# A nanobody against Spodoptera pyroglutamyl-peptidase I

The target, pyroglutamyl-peptidase I from Spodoptera: MDDKLVWLTGFGPFEGALVNDSWVGVKQMPTQCIKKEFGAVVLKQRIPVKYSFVDYFIPYRWAVLQPDLTIHVGVSNAVDCFTLETQAYKSGYTLSDVKGRTPSRGINSTTGPDVLRTNLDVDGICKDFNDLNLDGGSLQARVSNDPGRFLCSYIYYTSLGHGVTLFVHVPLNKYSPDQLGCGLSHIVQLTLSHMNRHK

The starting nanobody: EVQLVESGGGLVQPGGSLRLSCTASGMTVLGKIVGWYRQAPGNQRELAATIVSDTYTNYADSVKGRFTISRDKNTVYLQMNSLKPEDTAVYYCHLADNDLDRDPEEYWGQGTQVTVSS

Modelled complex:
């Protein structure tokens, strides 16, 4: 099979989001169009909000799956639309996960610089998303260069050390499951389209 | 209590073939992520082949074109052709129960030895 593999993840529950909209969106996202138009199989996965799990599991799954594209989705109460993150931080992780733990010295153990940036054309993807005027214009995207310093940045940094990755923040308690699924589906399709332009 | 039992390993000459089997007790392997990993002495365990979904299968570059992973209801297979001394390793069956409503669970077999030597 010469199909592409997209690894698409959302986060499990934590105190601030017992129903985590990032997982709601990933689970709801339709995949038939993506397979039909891009020959891409989507593997959906829920990730617990645990640093140790990310440290062990994410590199392991990169080795097993060797995805052509990984998209991690997380919630933020600081965003009001689909927010495409350009970068992730190696250090500064002082907030405890759902098990009350932080990484050793607040540092991601993945080898790399202080900041890792995706090579994807995030600005172009964002522009094309907004040009679709989805759901009467109620589904918008923006670009961010500050993913925070919690599991969202942590997993993004880890995956950027392994391969082609995008992180998408979605607002907490704003969008319906159908809106989340629709927005994510178009982000996946646009990302694949942009990757094909730069082969 | 899922158990994975590998069989089909052994001694074979270079250029030969072996077929490994991995039988899962307590669950079907259909709809799961399944794979074969191998570990030579002094090396890290590495992927040989994995079925990620019914329409996506991945192979390590070192075995591509020579190995074929397949499955039926309860058994995962690895057909190994054109074997080389470099393929000598313990081969481990892997199963991931990827239930979308909970955290992933993973299972490993005990391993079966494959030795390629003249």
């Amino acid at each position: 099979m010469d199909d592409k593999l997209v690894w698409l993840t959302g986060f499990g529950p934590f105190e601030g989001a017992l129903v985590n909209d990032s997982w709601v969106g990933v689970k709801q996202m339709p995949t038939q169009c993506i397979k039909k138009e891009f020959g891409a199989v989507v593997l959906k996965q829920r990730i617990p909000v645990k640093y140790s799990f990310v440290d062990y599991f994410i590199p392991y799954r990169w080795a097993v799956l060797q995805p052509d594209l990984t998209i991690h989705v997380g919630v933020s109460n600081a965003v009001d639309c689909f927010t495409l993150e350009t970068q992730a931080y190696k250090s500064g992780y002082t907030l405890s996960d759902v098990k009350g733990r932080t990484p050793s010295r607040g540092i991601n153990s993945t080898t790399g610089p202080d900041v890792l940036r995706t090579n994807l054309d995030v600005d172009g993807i964002c522009k094309d998303f907004n040009d679709l005027n989805l759901d009467g214009g109620s589904l918008q995207a923006r670009v961010s260069n500050d993913p925070g310093r919690f599991l969202c940045s942590y997993i993004y940094y880890t995956s950027l050390g392994h391969g082609v990755t995008l992180f998408v923040h979605v607002p907490l308690n704003k969008y319906s499951p159908d809106q989340l699924g629709c927005g994510l589906s178009h982000i996946v399709q646009l990302t694949l389209s942009h990757m094909n332009r730069h082969k | 209590e899922v158990q994975l039992v590998e069989s089909g390993g052994g001694l074979v000459q270079p250029g030969g073939s072996l077929r490994l089997s991995c039988t899962a007790s307590g669950m079907t392997v259909l709809g799961k992520i399944v794979g074969w990993y191998r570990q030579a002495p002094g090396n890290q365990r590495e992927l040989a082949a994995t079925i990620v979904s019914d329409t996506y299968t991945n192979y390590a570059d070192s075995v591509k074109g020579r190995f074929t992973i397949s499955r039926d209801k309860n058994t995962v297979y690895l057909q190994m052709n054109s074997l080389k001394p470099e393929d000598t390793a313990v081969y481990y069956c892997h199963l991931a129960d990827n239930d979308l409503d909970r955290d992933p669970e993973e299972y490993w077999g005990q391993g079966t030895q494959v030795t390629v030597s003249s």

The site took in the target's helical residues Trp23, Lys27 and a stretch from Phe53 to Leu65, its strand residues Leu5, Val41 and Leu43 to Arg46, and nearby loops. Nanobody residues are numbered sequentially along the chain, not by an antibody scheme. However plausible, the structures and binding effects described here were computed, not measured.

1. E106L replaced a CDR3 glutamate that lay against target Tyr60 and formed a salt bridge with Arg61. When it came to predicted binding, the variant stayed level with the starting design. Leucine kept Tyr60 and reached Phe57, so added hydrophobic contact may have offset the lost charge pair.

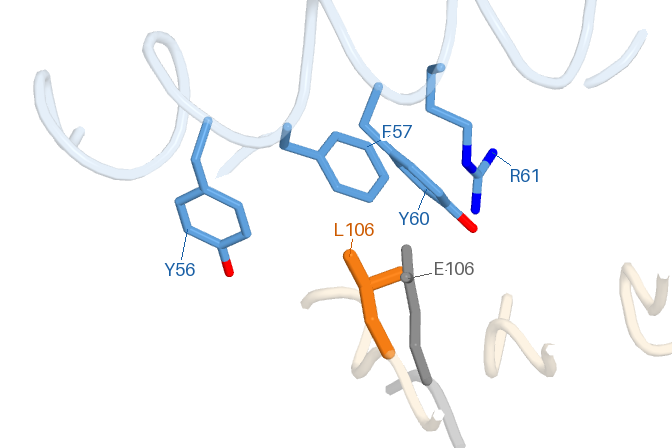
E106L beside target Phe57, Tyr60 and Arg61, with the old side chain gray, the new one orange and target residues blue. Throughout, dashed lines are the polar contacts of just the one model drawn; the discussion ignores those that don't recur across predictions.

2. L100V shortened a CDR3 leucine that touched target Trp23 and Lys44 and hydrogen-bonded to Trp23 through its backbone. Relative to the running best, the modelled interaction was neither stronger nor weaker. Valine retained only the packing against Trp23, suggesting that leucine's other contacts contributed little.

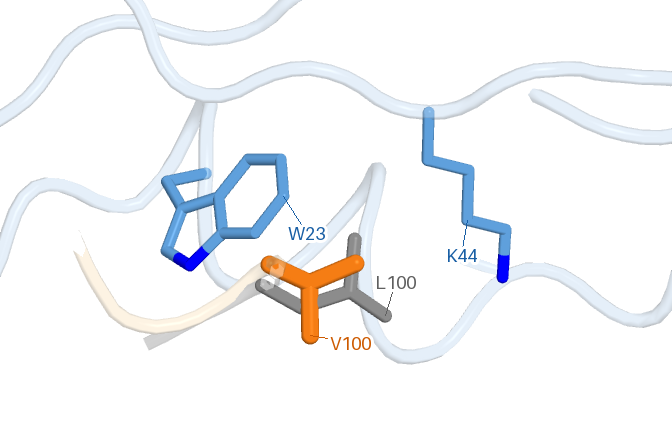
L100V with target Trp23 and Lys44.

3. Y56F removed the hydroxyl from a CDR2 tyrosine resting on target Asp3, Lys4, Leu5 and Val41. Upon this substitution, the complex was predicted to form about as readily. Phenylalanine met the same residues, so the ring apparently did the work.

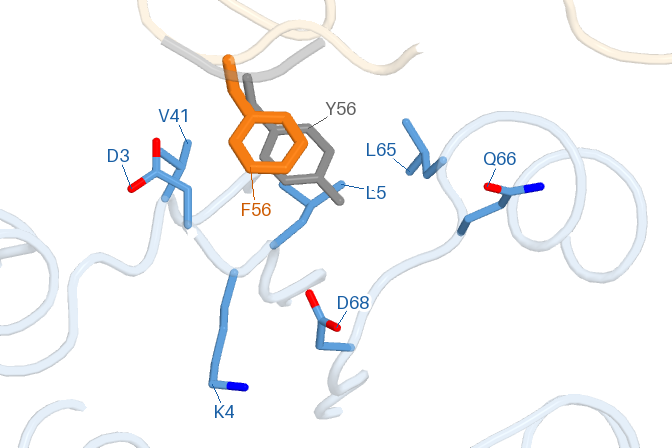
Y56F among target Asp3, Lys4, Leu5 and Val41.

4. N58L replaced a CDR2 asparagine hydrogen-bonded to target Gln66. Its predicted affinity, set against the running best, came out even. Leucine lay against Leu65 and Gln66, and in this setting packing seemed a fair exchange for the hydrogen bond.

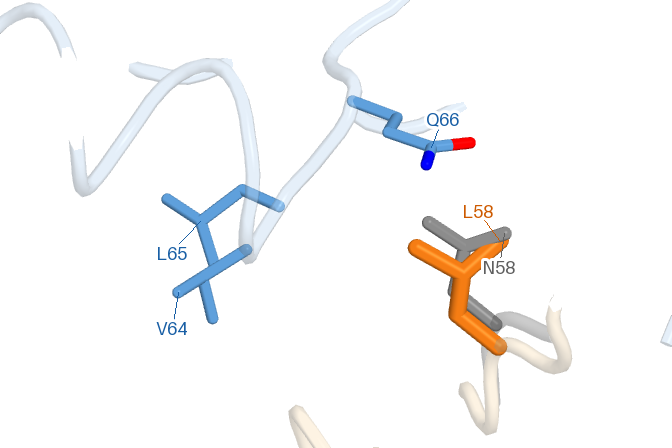
N58L near target Val64, Leu65 and Gln66.

5. D103L removed a CDR3 aspartate that paired with target Arg46 and touched Pro48. The predicted effect on binding was an impairment. The variant could not be placed reliably on the target, but a hydrocarbon side chain would have left Arg46 without this charge partner.

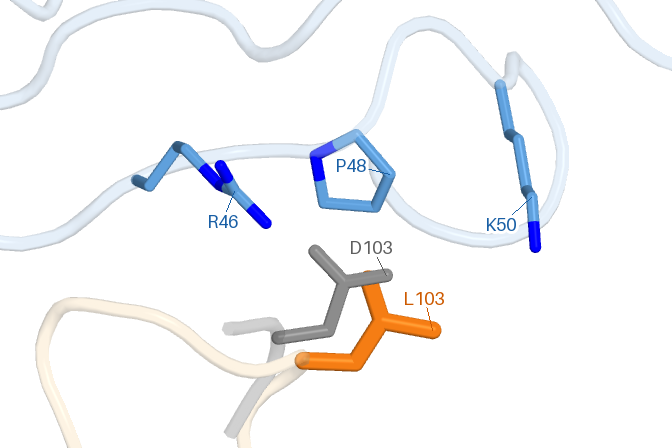
D103L near target Arg46, Pro48 and Lys50.

6. N58D put a negative charge in place of the nanobody amide that bonded to target Gln66. With it introduced, the computed verdict was weaker binding. No trustworthy pose emerged. Aspartate cannot donate a hydrogen bond and is costly to bury, which might explain why it fared worse than the uncharged leucine.

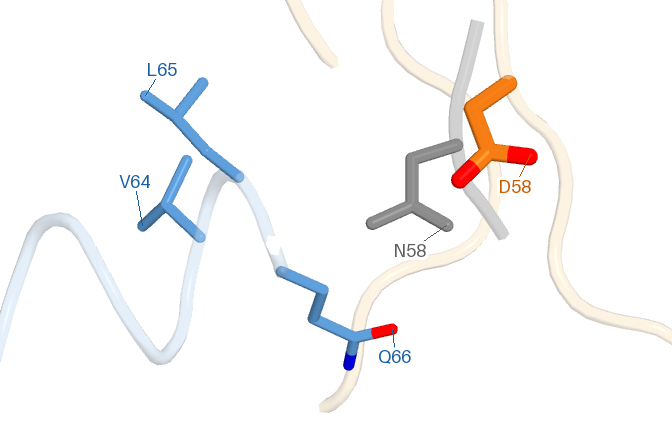
N58D beside target Val64, Leu65 and Gln66.

7. D103G removed the nanobody side chain that met target Arg46 and Pro48 altogether. Here, predicted binding got worse, and the pose was uncertain. Since both leucine and glycine fell short, the missing carboxylate seemed a likelier cause than size, although glycine may also have loosened the loop.

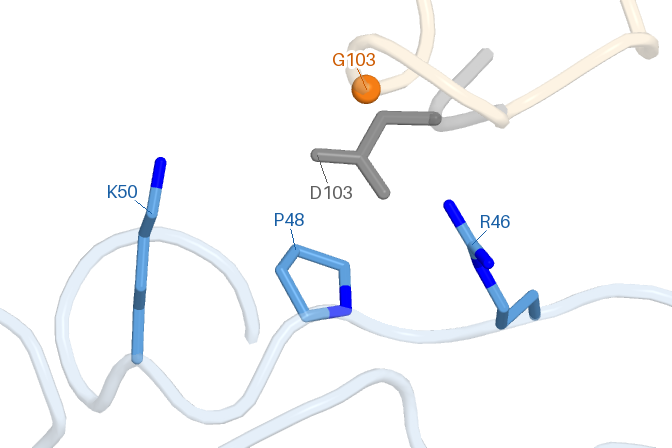
D103G with target Arg46, Pro48 and Lys50.

8. I33H exchanged a CDR1 isoleucine, in contact with target Leu43, for a polar ring. Relative to the running best, the predicted interaction was far weaker. There was no dependable pose to inspect, but histidine was probably a poor match in shape and polarity for this hydrophobic spot.

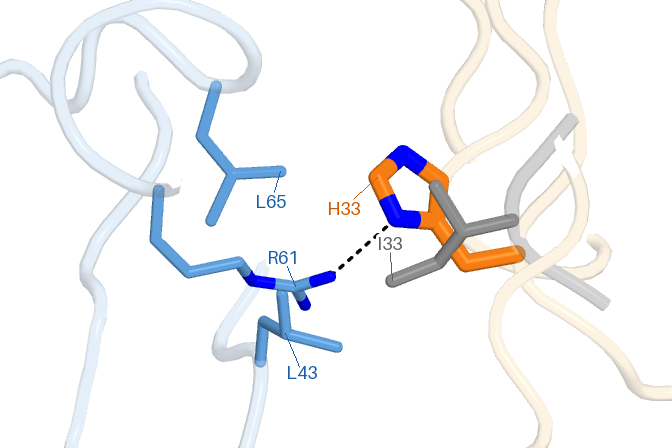
I33H near target Leu43, Arg61 and Leu65.

9. A96D added a carboxylate in CDR3, where alanine had only grazed target Arg61. Upon this substitution, the complex was predicted to form more readily, and the variant became the running best. Asp96 lay against Arg61 and made a salt bridge with it, the likely source of the gain, while nanobody Glu106 let go of Arg61 and Tyr60. Nanobody Tyr37 gained a hydrogen bond to target Tyr60, and nanobody Asn58 gained one to the target's Val64 backbone.

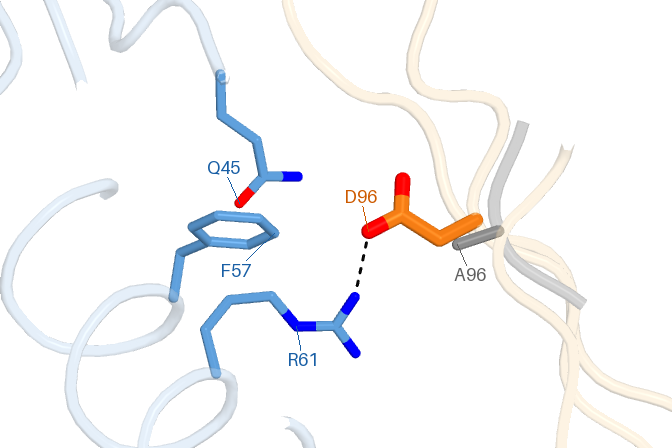
A96D with target Gln45, Phe57 and Arg61.

10. T55K, made on the A96D background, lengthened a CDR2 threonine that now only skimmed target Lys35 and Val41. Its predicted affinity came out even with the running best, and it was not kept. Lysine merely brushed Asp3, without a salt bridge. Nanobody Tyr56 gained hydrogen bonds to the target backbone as nanobody Val52 lost its packing, changes that may have cancelled.

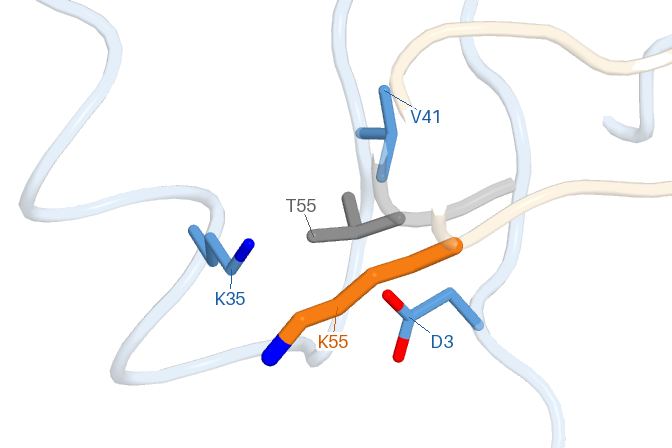
T55K near target Asp3, Lys35 and Val41.

11. S53I enlarged a CDR2 serine that scarcely reached target Val41. The predicted effect was an improvement, and the substitution was carried forward with A96D. Isoleucine settled against Val41 and Leu43, plausibly covering hydrophobic strand surface that serine had left open. Nanobody Val52 shifted from target Leu5 to Leu43, and nanobody Asp96 gained a hydrogen bond to target Gln45.

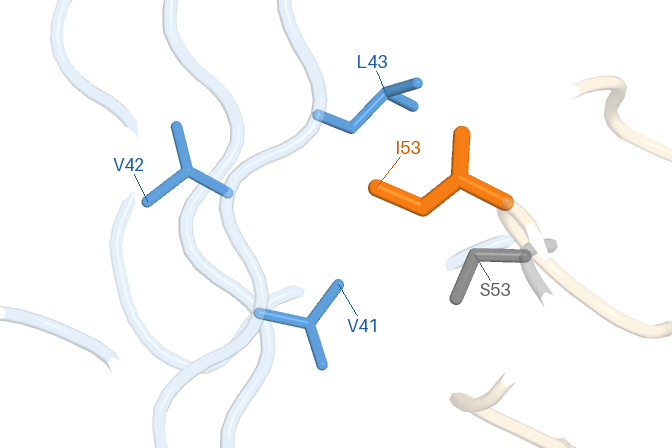
S53I against target Val41, Val42 and Leu43.

12. L100E put an acid at the CDR3 position that touched target Trp23 and Lys44 and made a backbone hydrogen bond to Trp23. With it introduced, the computed verdict was a large improvement, and it joined A96D and S53I in the running best. Glutamate still lay against Trp23 and Lys44, while its backbone now bonded to Gln45 and to the backbone of Arg46. Nanobody Ile33 moved from target Leu43 onto Arg61, Val64 and Leu65. No salt bridge from Glu100 appeared, so the gain may have reflected a reseated loop, perhaps encouraged by nearby positive charge that neither leucine nor valine could complement.

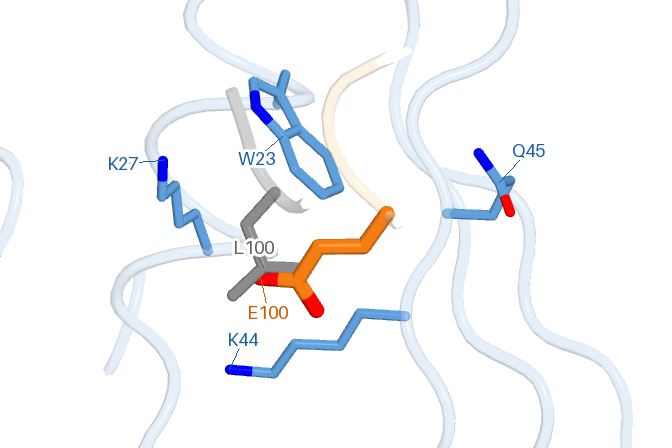
L100E among target Trp23, Lys27, Lys44 and Gln45.

13. P104I replaced a CDR3 proline that now rested on target Gln45 and Phe57. As for predicted binding, it got far worse. Isoleucine touched the same residues, so local contacts did not explain the drop. Nanobody Ile33 and Thr50 lost contacts with target Val64, hinting that proline's rigid backbone had helped position the wider interface.

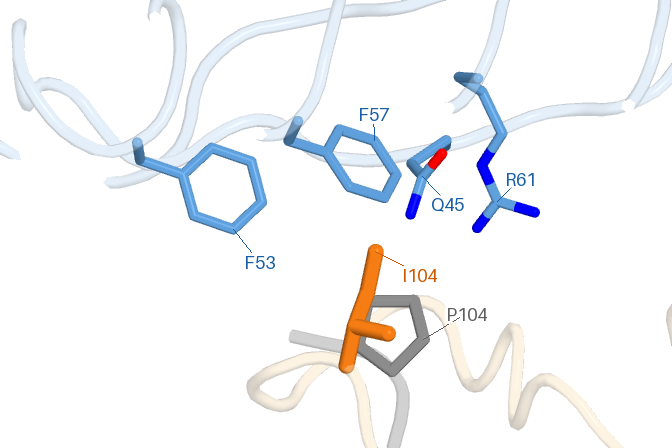
P104I with target Gln45, Phe53, Phe57 and Arg61.

14. N58F replaced the nanobody asparagine, which by now hydrogen-bonded to the backbone of target Val64 and Leu65 and touched Gln66. Relative to the running best, the modelled interaction was weaker. Phenylalanine kept the Gln66 contact but could not supply those bonds, the probable cost. Nanobody Ile33 and Thr50 also stopped packing against target Val64.

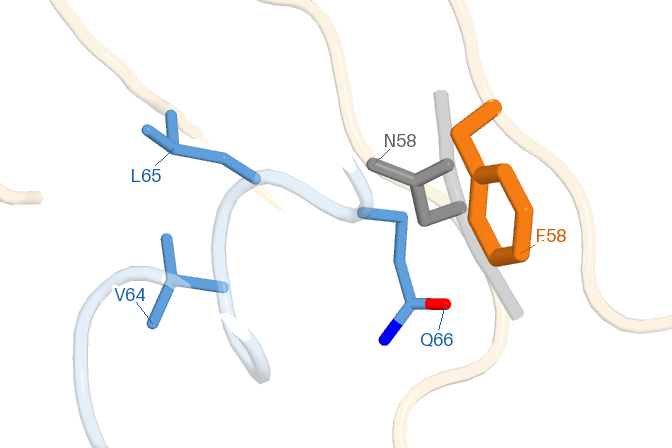
N58F beside target Val64, Leu65 and Gln66.

15. H94L replaced a histidine at the base of CDR3 that lay against target Tyr60. Upon this substitution, the complex was predicted to form far less readily. Leucine met Val64 instead of Tyr60, while nanobody Ile33, Leu47 and Thr50 all lost their packing on that valine. The histidine ring may have kept the target helix in register with these residues.

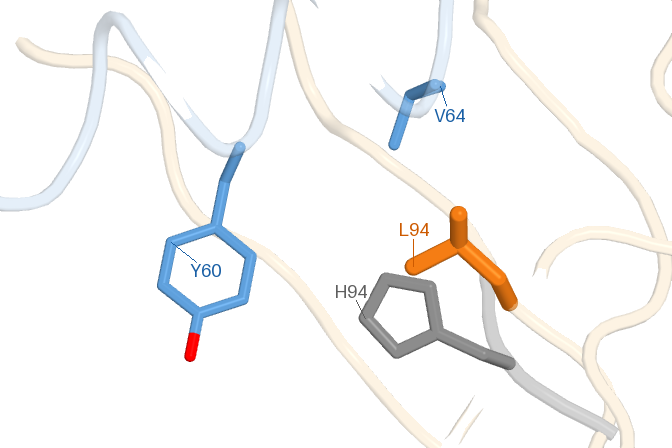
H94L with target Tyr60 and Val64.

16. P104T put a small polar residue in place of the nanobody proline on target Gln45 and Phe57. Its predicted affinity came out far behind the running best. Threonine held only Phe57, and the backbone of nanobody Glu100 lost its bond to target Gln45. With isoleucine and threonine both faring badly, the proline's constraint on loop shape looked more important than polarity.

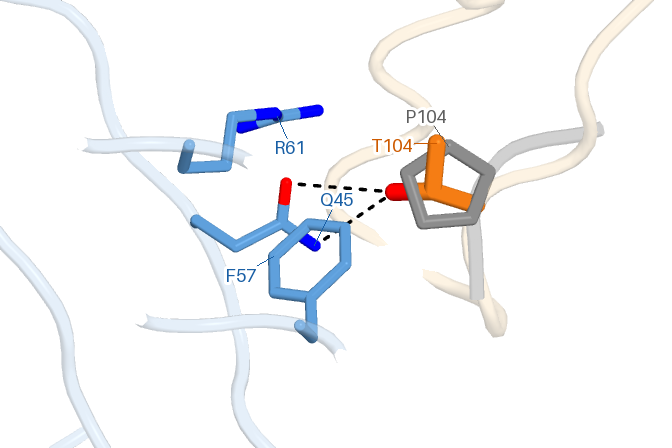
P104T near target Gln45, Phe57 and Arg61.

17. Y56Q exchanged the CDR2 ring lying on target Leu5 and Val41 for a flexible amide. The predicted effect was a large impairment. Glutamine hardly reached Leu5, and nanobody Ile33 came away from target Val64 and Leu65. Given that phenylalanine had been tolerated earlier, this patch seemed to need a broad hydrophobic face.

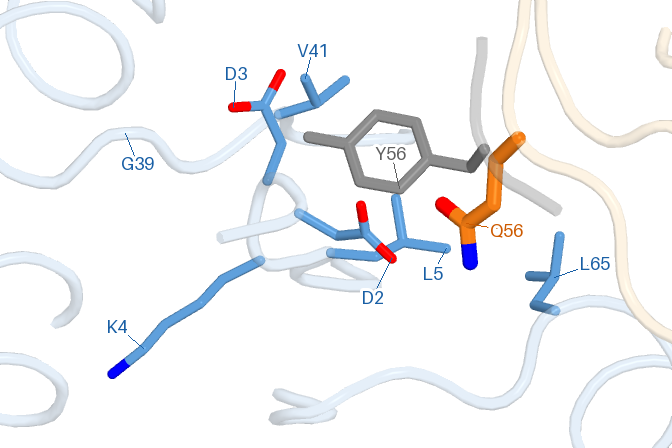
Y56Q near target Leu5, Val41 and Leu65.

18. N58L was tried again, now with the nanobody asparagine bonded to the backbone of target Val64 and Leu65 and touching Gln66. With it introduced, the computed verdict was an impairment. Leucine touched only Gln66, and nanobody Ile33 and Leu47 lost target Val64. The substitution had been neutral before those backbone bonds formed, so the asparagine had apparently become more valuable as the interface shifted.

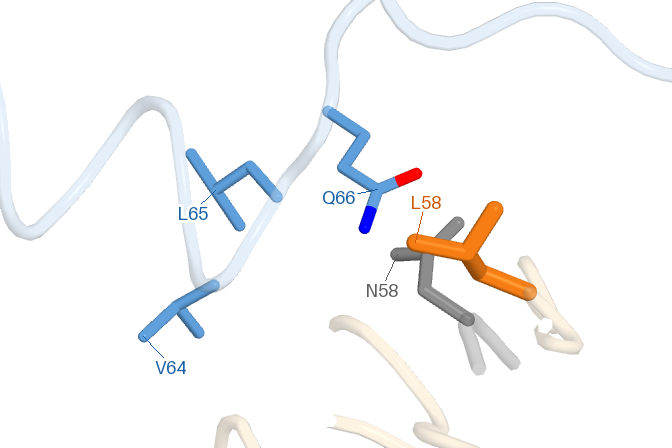
N58L with target Val64, Leu65 and Gln66.

The best design overall was variant 12, carrying S53I, A96D and L100E. It was predicted to bind far better than the start, with a confidently modelled interface.

Its sequence: EVQLVESGGGLVQPGGSLRLSCTASGMTVLGKIVGWYRQAPGNQRELAATIVIDTYTNYADSVKGRFTISRDKNTVYLQMNSLKPEDTAVYYCHLDDNDEDRDPEEYWGQGTQVTVSS

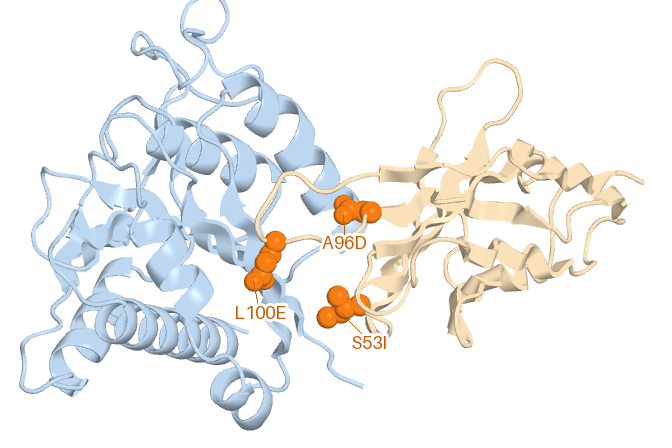
The whole final complex, with the target pale blue, the nanobody pale orange and the side chains that differ from the start as orange spheres.

Against this target, the predictions favored hydrophobic cover for the strands and the end of the helix. That meant an aromatic ring at nanobody position 56 over target Leu5 and Val41, isoleucine at 53 on target Leu43, and isoleucine at 33 against target Arg61, Val64 and Leu65. Along that helix they also favored nanobody His94 on target Tyr60, and nanobody Asn58 bonding to the target's Val64 and Leu65 backbone.

In CDR3 they favored acidic side chains on a constrained loop: Asp96 paired with target Arg61, Glu100 against target Trp23 and Lys44, and Pro104 on target Gln45 and Phe57. Nanobody Asp101 paired with target Lys27 but was never varied. Nanobody Asp103 was preferred early on, though in the final model it touched target Phe53 and no longer paired with Arg46. Positions 55 and 106 tolerated the substitutions tried. The predictions argued against histidine at 33, glutamine at 56, an acid or a hydrophobe at 58 once its backbone bonds had formed, and giving up His94, Asp103 or Pro104 for the sake of the alternatives tested.